# Side chain preferences in a nanobody designed against a MarR regulator

The target was a MarR family transcriptional regulator from Imperialibacter. Its binding site combined a largely hydrophobic patch, formed by helices and adjoining loops, with a more polar stretch where a helix ran through a loop into a strand.

Target sequence: MQNKYGFLIEVASRQIKQAFQRKLQQSGTGLTVDQWVVLDKLSGGPKSQVQVVEAVYKDPPTVTRILDLLGRKNLVVRQADPNDRRKFSVGLTPLGQAVIAQLKPVVDEYRNQGWQGLTDEDYMHLHRVMTKIVHNFEMESAATLMNLTAISDEKAA

Starting nanobody (VHH): EVQLVESGGGLVQPGGSLTLSCAASGFTVSSYDMAWYRQAPGKKRELVAYIFRGGLKVHMDSVKGRFTISRDNAKNSVYLQMNSLRAEDTAVYYCAKLNDDGFMYDVEDRFYWGQGTLVTVSS

Folding the sequences together gives this model.
Amino acid sequence: MQNKYGFLIEVASRQIKQAFQRKLQQSGTGLTVDQWVVLDKLSGGPKSQVQVVEAVYKDPPTVTRILDLLGRKNLVVRQADPNDRRKFSVGLTPLGQAVIAQLKPVVDEYRNQGWQGLTDEDYMHLHRVMTKIVHNFEMESAATLMNLTAISDEKAA
Amino acid sequence: EVQLVESGGGLVQPGGSLTLSCAASGFTVSSYDMAWYRQAPGKKRELVAYIFRGGLKVHMDSVKGRFTISRDNAKNSVYLQMNSLRAEDTAVYYCAKLNDDGFMYDVEDRFYWGQGTLVTVSS
Repeated sequence: MQNKYGFLIEVASRQIKQAFQRKLQQSGTGLTVDQWVVLDKLSGGPKSQVQVVEAVYKDPPTVTRILDLLGRKNLVVRQADPNDRRKFSVGLTPLGQAVIAQLKPVVDEYRNQGWQGLTDEDYMHLHRVMTKIVHNFEMESAATLMNLTAISDEKAA
Repeated sequence: EVQLVESGGGLVQPGGSLTLSCAASGFTVSSYDMAWYRQAPGKKRELVAYIFRGGLKVHMDSVKGRFTISRDNAKNSVYLQMNSLRAEDTAVYYCAKLNDDGFMYDVEDRFYWGQGTLVTVSS
């Protein structure tokens, strides 16, 4: 049981994403879940492309493609960064803001479906467990990088 | 050749109603996102209502509950039903078809536009 947490996480994630995709399809927007997640991260205000990449945990080429698709749908707009003209900030258009607001009941229904039969205590345990697992793999990657860096510094010195 | 022909504008008293029509040719309205924009004197063109090709209708807060966008695929047309009209609704109203090329940052380059129809709300 404990040795198979990766399979359980994958199955749950796939089922959750598929359920949300069905709700989005029924809404008539033509948005994918990945496109929705990027829109949702922009609802708090404009972000640089680097900030979007960090917020959605996807590789930069994938984020660029999503932002281009959202731009063609008139949901996002790129604006020049006033502090660095080579950088762009991405923000919601008026349509993008309205779509997020109008889909709130759909998002709420989807979240309530997934949480049916669960408690706040269940959430606390899930959050702690998932955060620890993610952190363990980040710590392993960070430690590996630090070991390579430490070896390089010792050789240079 | 994409063409959008608006009709139905005119002079109406506050509280009145109008239906704007947009007859489309050169494309199928159900295959593209369609919108109504308006431009009041001295102001920028602003979104009023939007209909996604998948059928979702979105109305801006300033018109929500009073205006309704719709389309008729058999007539290849888009409509804007305007009820409870107010003086601030006075503007030229434009039918718009989303341009799927999508690389432009200016709203006027993102759409193909009709010629517009004037709506004047005055007592």

All structures and binding effects described here were computed, and none was measured. Residues are numbered sequentially along each chain, not by an antibody scheme. Each candidate made one change to the working design, meaning the best design up to that point, and was compared with it.

## CDR2 and the hydrophobic patch

With K57I, the binder was expected to bind more tightly. Binder residue 57 hydrogen bonded to target Gln102 through its backbone, so the bond survived the swap from lysine to isoleucine. Next door, binder Val58 lost its contact with target Ala98. These contacts did not explain the gain. Ile57 was carried forward.

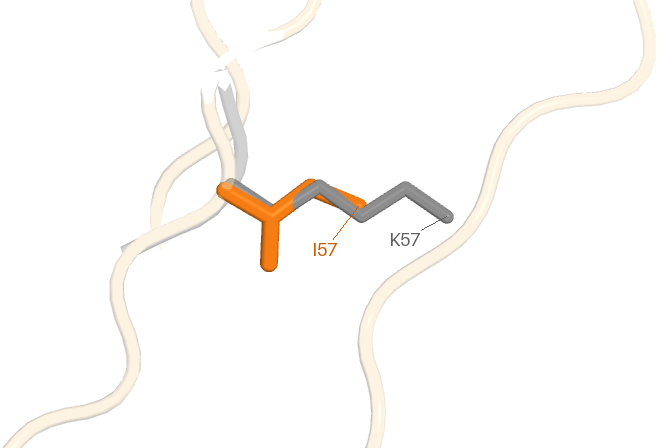
K57I, with the old side chain in gray and the new one in orange; target residues are blue in close-ups, but none is near enough to appear here. Each close-up shows one of several predicted models, with close polar atoms joined by dashes; a bond that most other predictions lack is treated as absent in the text.

F52A, placed in the working design, appeared highly unfavorable to predicted binding. Binder Phe52 had rested against target Thr29, Leu95 and Val99, and with alanine the complex could no longer be modelled reliably. A methyl group probably could not cover the nonpolar surface that the ring had buried.

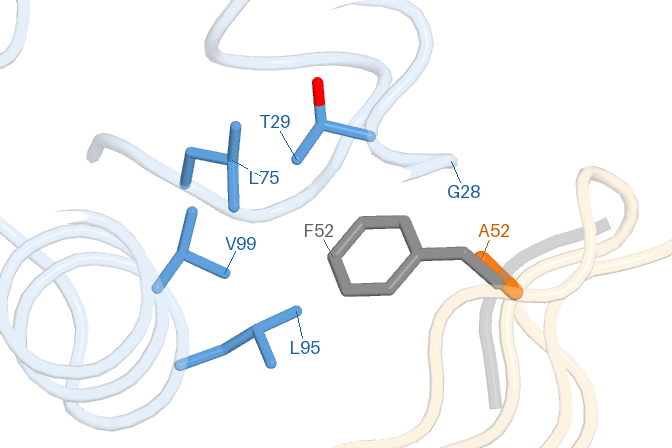
F52A beside target Gly28, Thr29, Leu75, Leu95 and Val99.

Grafting F52H onto the working design greatly loosened its predicted grip. No dependable binding arrangement emerged to replace the phenylalanine's contacts. Histidine keeps a flat ring but is smaller and more polar, which likely made it a poor partner for target Leu95 and Val99.

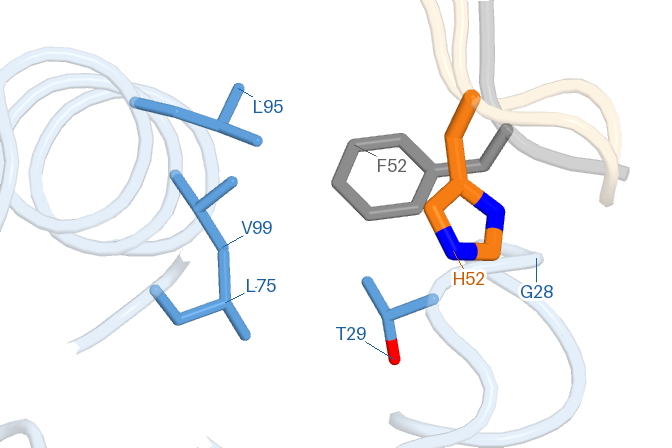
F52H with target Gly28, Thr29, Leu75, Leu95 and Val99.

With L56S, the binder was expected to hold the target less tightly. Like Leu56, the binder's new serine lay against target Gly28 and Thr29, and it added hydrogen bonds to target Gln102 and the backbone of Ser27. Binder Tyr105 also picked up target Gln79. Polar groups must give up bonds to water before they can pair, so the new bonds may not have repaid the loss of leucine's hydrophobic bulk.

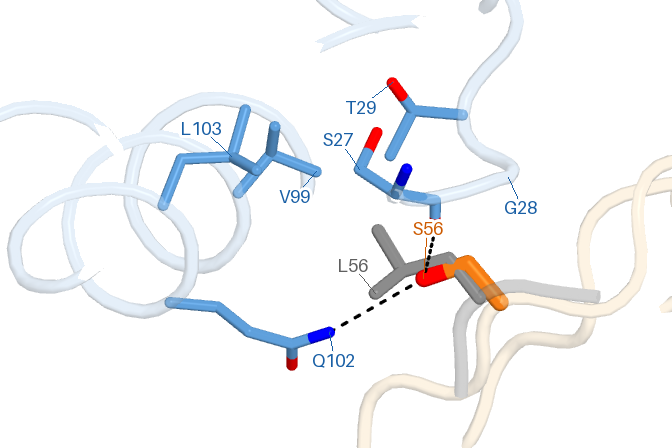
L56S among target Ser27, Gly28, Thr29, Val99, Gln102 and Leu103.

## CDR3 along the loop and strand

R110E was predicted to be very unfavorable to binding. Binder Arg110 had both leaned on target Asn74 and hydrogen bonded to it, whereas glutamate left the binder's placement uncertain. Shorter and oppositely charged, glutamate presumably could not stand in for a long hydrogen bond donor.

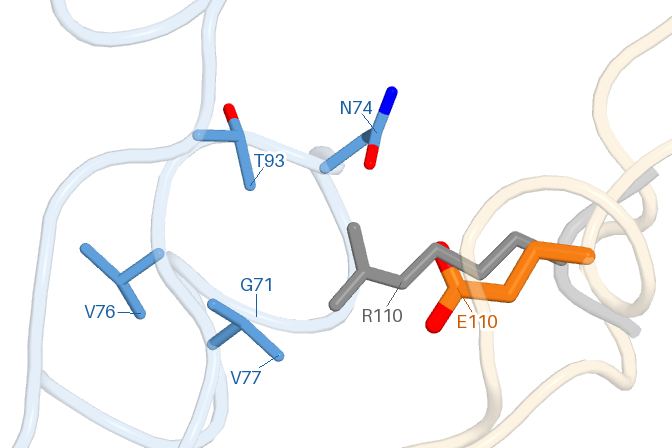
R110E near target Gly71, Asn74, Val76, Val77 and Thr93.

Adding Y105D improved the working design's modelled grip. Binder Tyr105 had only grazed target Val77, and aspartate made similarly faint contact with Val77 and Arg78. A negative charge near that arginine may have helped, but no salt bridge appeared, so the cause remained unclear. Asp105 joined Ile57 in the working design.

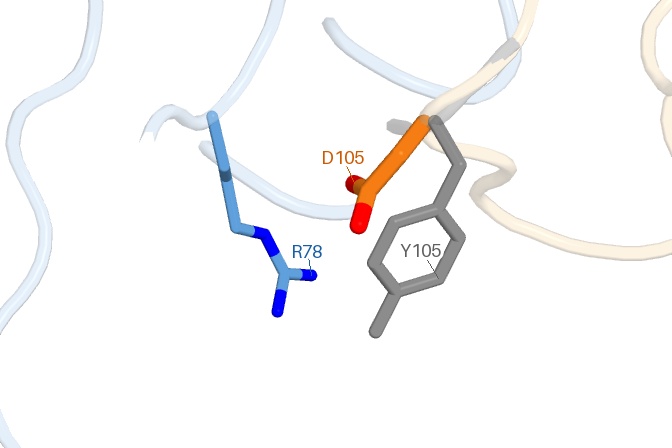
Y105D next to target Arg78.

## CDR2 around target Thr29

With F52Y, the binder was expected to bind far less tightly. Binder Phe52 had sat against target Thr29, Leu95 and Val99, but the tyrosine version found no trustworthy fit. The only difference was a hydroxyl, which suggested that this spot lacked either room or a polar partner for it.

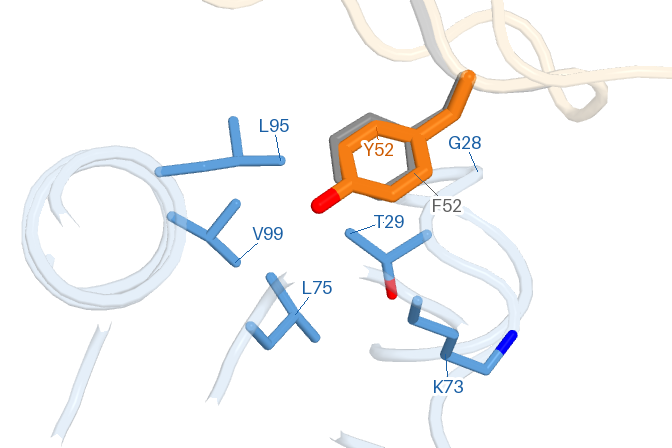
F52Y with target Gly28, Thr29, Lys73, Leu75, Leu95 and Val99.

L56S, now placed alongside Asp105, again seemed unfavorable to predicted binding. Serine kept the leucine's contacts with target Gly28 and Thr29 and bonded to the Ser27 backbone, this time without the bond to Gln102. In both backgrounds, nonpolar bulk was apparently worth more than added hydrogen bonding.

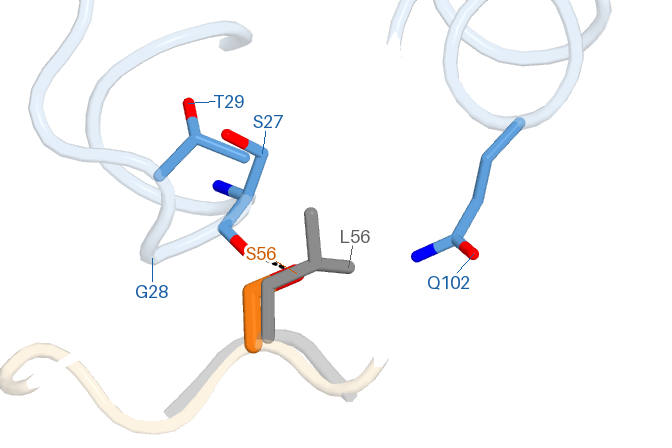
L56S beside target Ser27, Gly28, Thr29 and Gln102.

## CDR3 around target Gly71 and Val77

Grafting on F103Y left the predicted grip about the same, and the change was not kept. Binder Phe103 had lain across target Asp68, Gly71, Val76, Val77 and Arg78, while tyrosine made no consistent contact. Elsewhere, binder Phe52 gained target Leu75. The broad footprint of Phe103 may have contributed less than its size suggested.

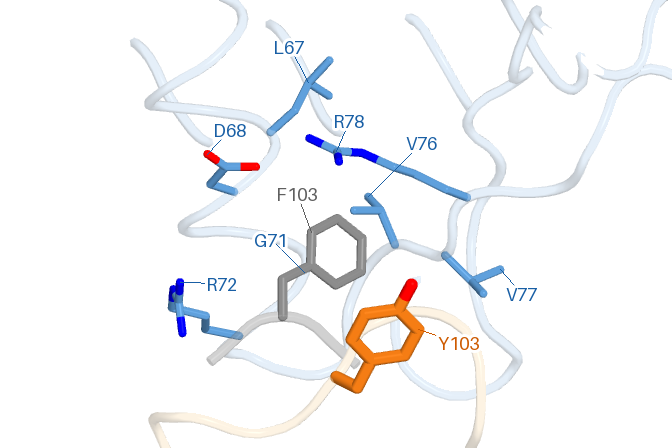
F103Y with target Leu67, Asp68, Gly71, Arg72, Val76, Val77 and Arg78.

With R110H, weaker binding was expected. In this working design, binder Arg110 hydrogen bonded to target Asn74 and rested on Val77. Histidine only brushed target Gly71 and Asn74, probably because it was too short to make the same bond.

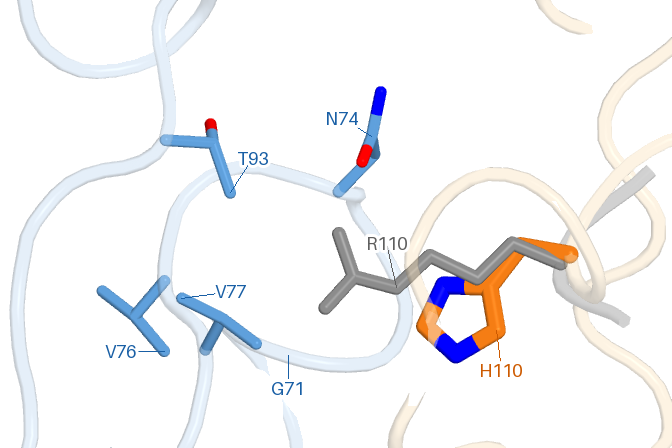
R110H near target Gly71, Asn74, Val76, Val77 and Thr93.

F103S looked inconsequential for predicted binding, so binder Phe103 stayed. Serine held none of the ring's contacts, but binder Met104 formed a backbone-to-backbone hydrogen bond with target Arg78. Binder Val107 also met target Val77, and binder Arg110 met target Gly71. The loop may have compensated by settling differently, and both changes at position 103 implied that the phenylalanine was dispensable.

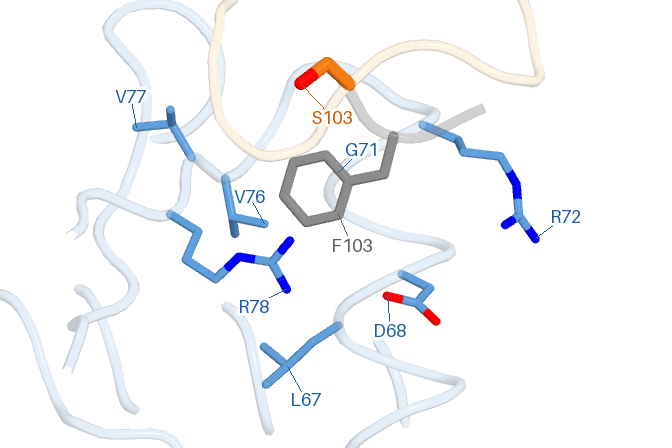
F103S with target Leu67, Asp68, Gly71, Arg72, Val76, Val77 and Arg78.

Putting R110Y into the working design sharply loosened its computed grip. Where arginine had engaged target Asn74 and Val77, tyrosine yielded no well-defined complex. Tyrosine can donate a hydrogen bond, so arginine's flexible reach or positive charge probably mattered as well.

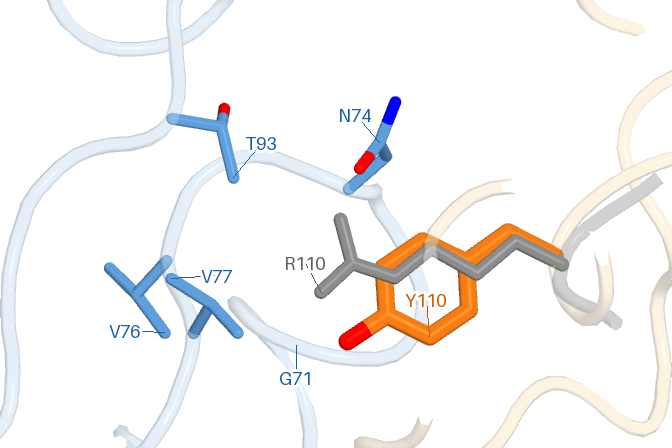
R110Y beside target Gly71, Asn74, Val76, Val77 and Thr93.

## CDR2 and CDR3 facing the helices

With V58N, the binder was expected to bind much less tightly. Binder Val58 had pressed against target Leu95, and the asparagine version could not be placed with any certainty. A polar amide was likely a poor match for a leucine that binder Leu47, Tyr50 and Phe52 also helped to cover.

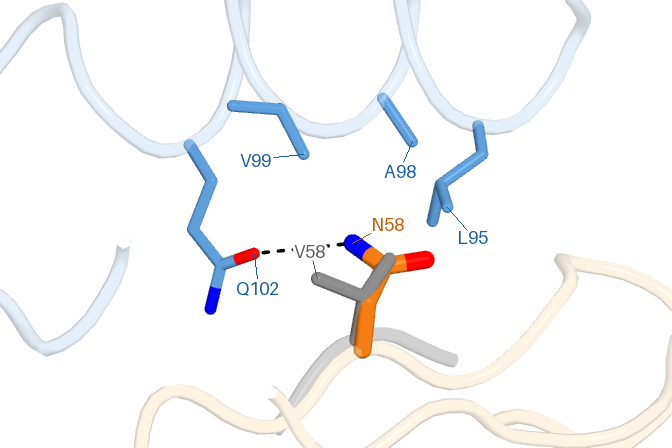
V58N with target Leu95, Ala98, Val99 and Gln102.

D101W was predicted to be strongly unfavorable to binding. Both aspartate and tryptophan only skimmed target Arg72. Meanwhile, binder Met60 gained contact with target Ala98, and binder Arg110 gained a hydrogen bond to the target Val76 backbone. The contacts did not account for the loss, though the bulky ring might have disturbed the shape of CDR3.

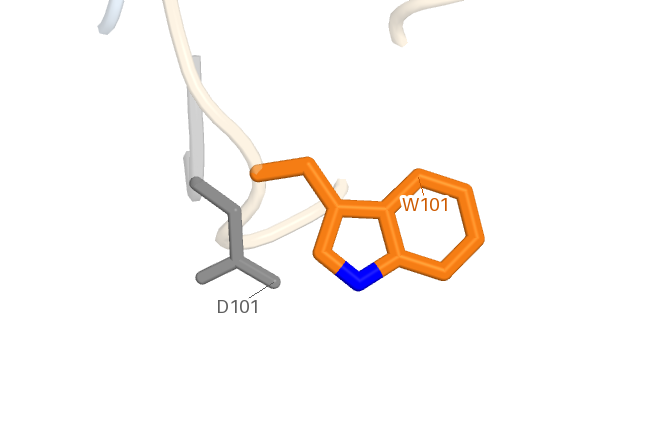
D101W, with no target residue near enough to be shown.

Grafting L56F onto the working design improved its predicted grip. Phenylalanine kept the leucine's contacts with target Gly28 and Thr29 and extended to Ser27, Gln102 and Leu103. Binder Met60 also gained contact with target Ala98, as did binder Arg110 with target Asn74. The larger nonpolar side chain plausibly filled the space between loop and helix more fully, consistent with serine's poorer showing. Phe56 was kept.

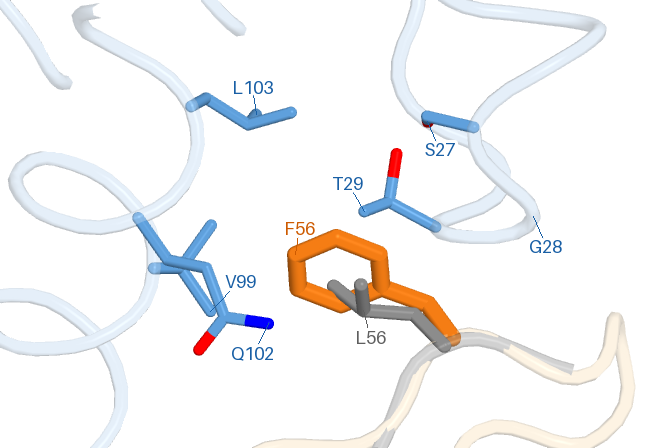
L56F among target Ser27, Gly28, Thr29, Val99, Gln102 and Leu103.

## The interface as a whole

The best design carried L56F/K57I/Y105D. It was predicted to bind far better than the starting nanobody, and its interface was modelled with confidence.

Final sequence: EVQLVESGGGLVQPGGSLTLSCAASGFTVSSYDMAWYRQAPGKKRELVAYIFRGGFIVHMDSVKGRFTISRDNAKNSVYLQMNSLRAEDTAVYYCAKLNDDGFMDDVEDRFYWGQGTLVTVSS

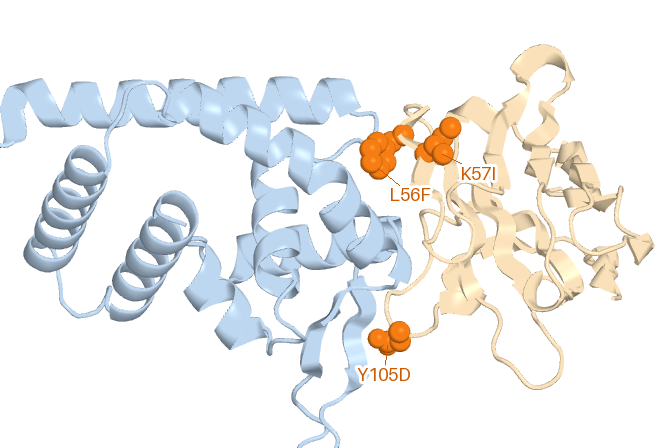
The whole final complex, with the target in pale blue, the binder in pale orange and the L56F/K57I/Y105D side chains as orange spheres.

The predictions favored nonpolar cover for the target patch around Thr29, Leu95 and Val99. On the binder, that meant phenylalanine at 52, a large hydrophobic side chain such as phenylalanine at 56, and valine at 58, with Leu47, Tyr50 and Met60 alongside. At target Asn74, they favored binder Arg110, which in the final model also bonded to the target Val76 backbone. Binder Tyr37 and Phe111 contacted that same asparagine, and binder Leu98 met target Lys73, though these positions were never varied.

At the margins, the predictions preferred binder Ile57 and Asp105 and tolerated tyrosine or serine at 103. They argued against shrinking or adding polarity to binder Phe52, placing small polar residues at 56 or 58, swapping Arg110 for glutamate, histidine or tyrosine, and replacing Asp101 with tryptophan. Over the hydrophobic patch, a well-fitting nonpolar side chain was predicted to serve better than extra hydrogen bonds.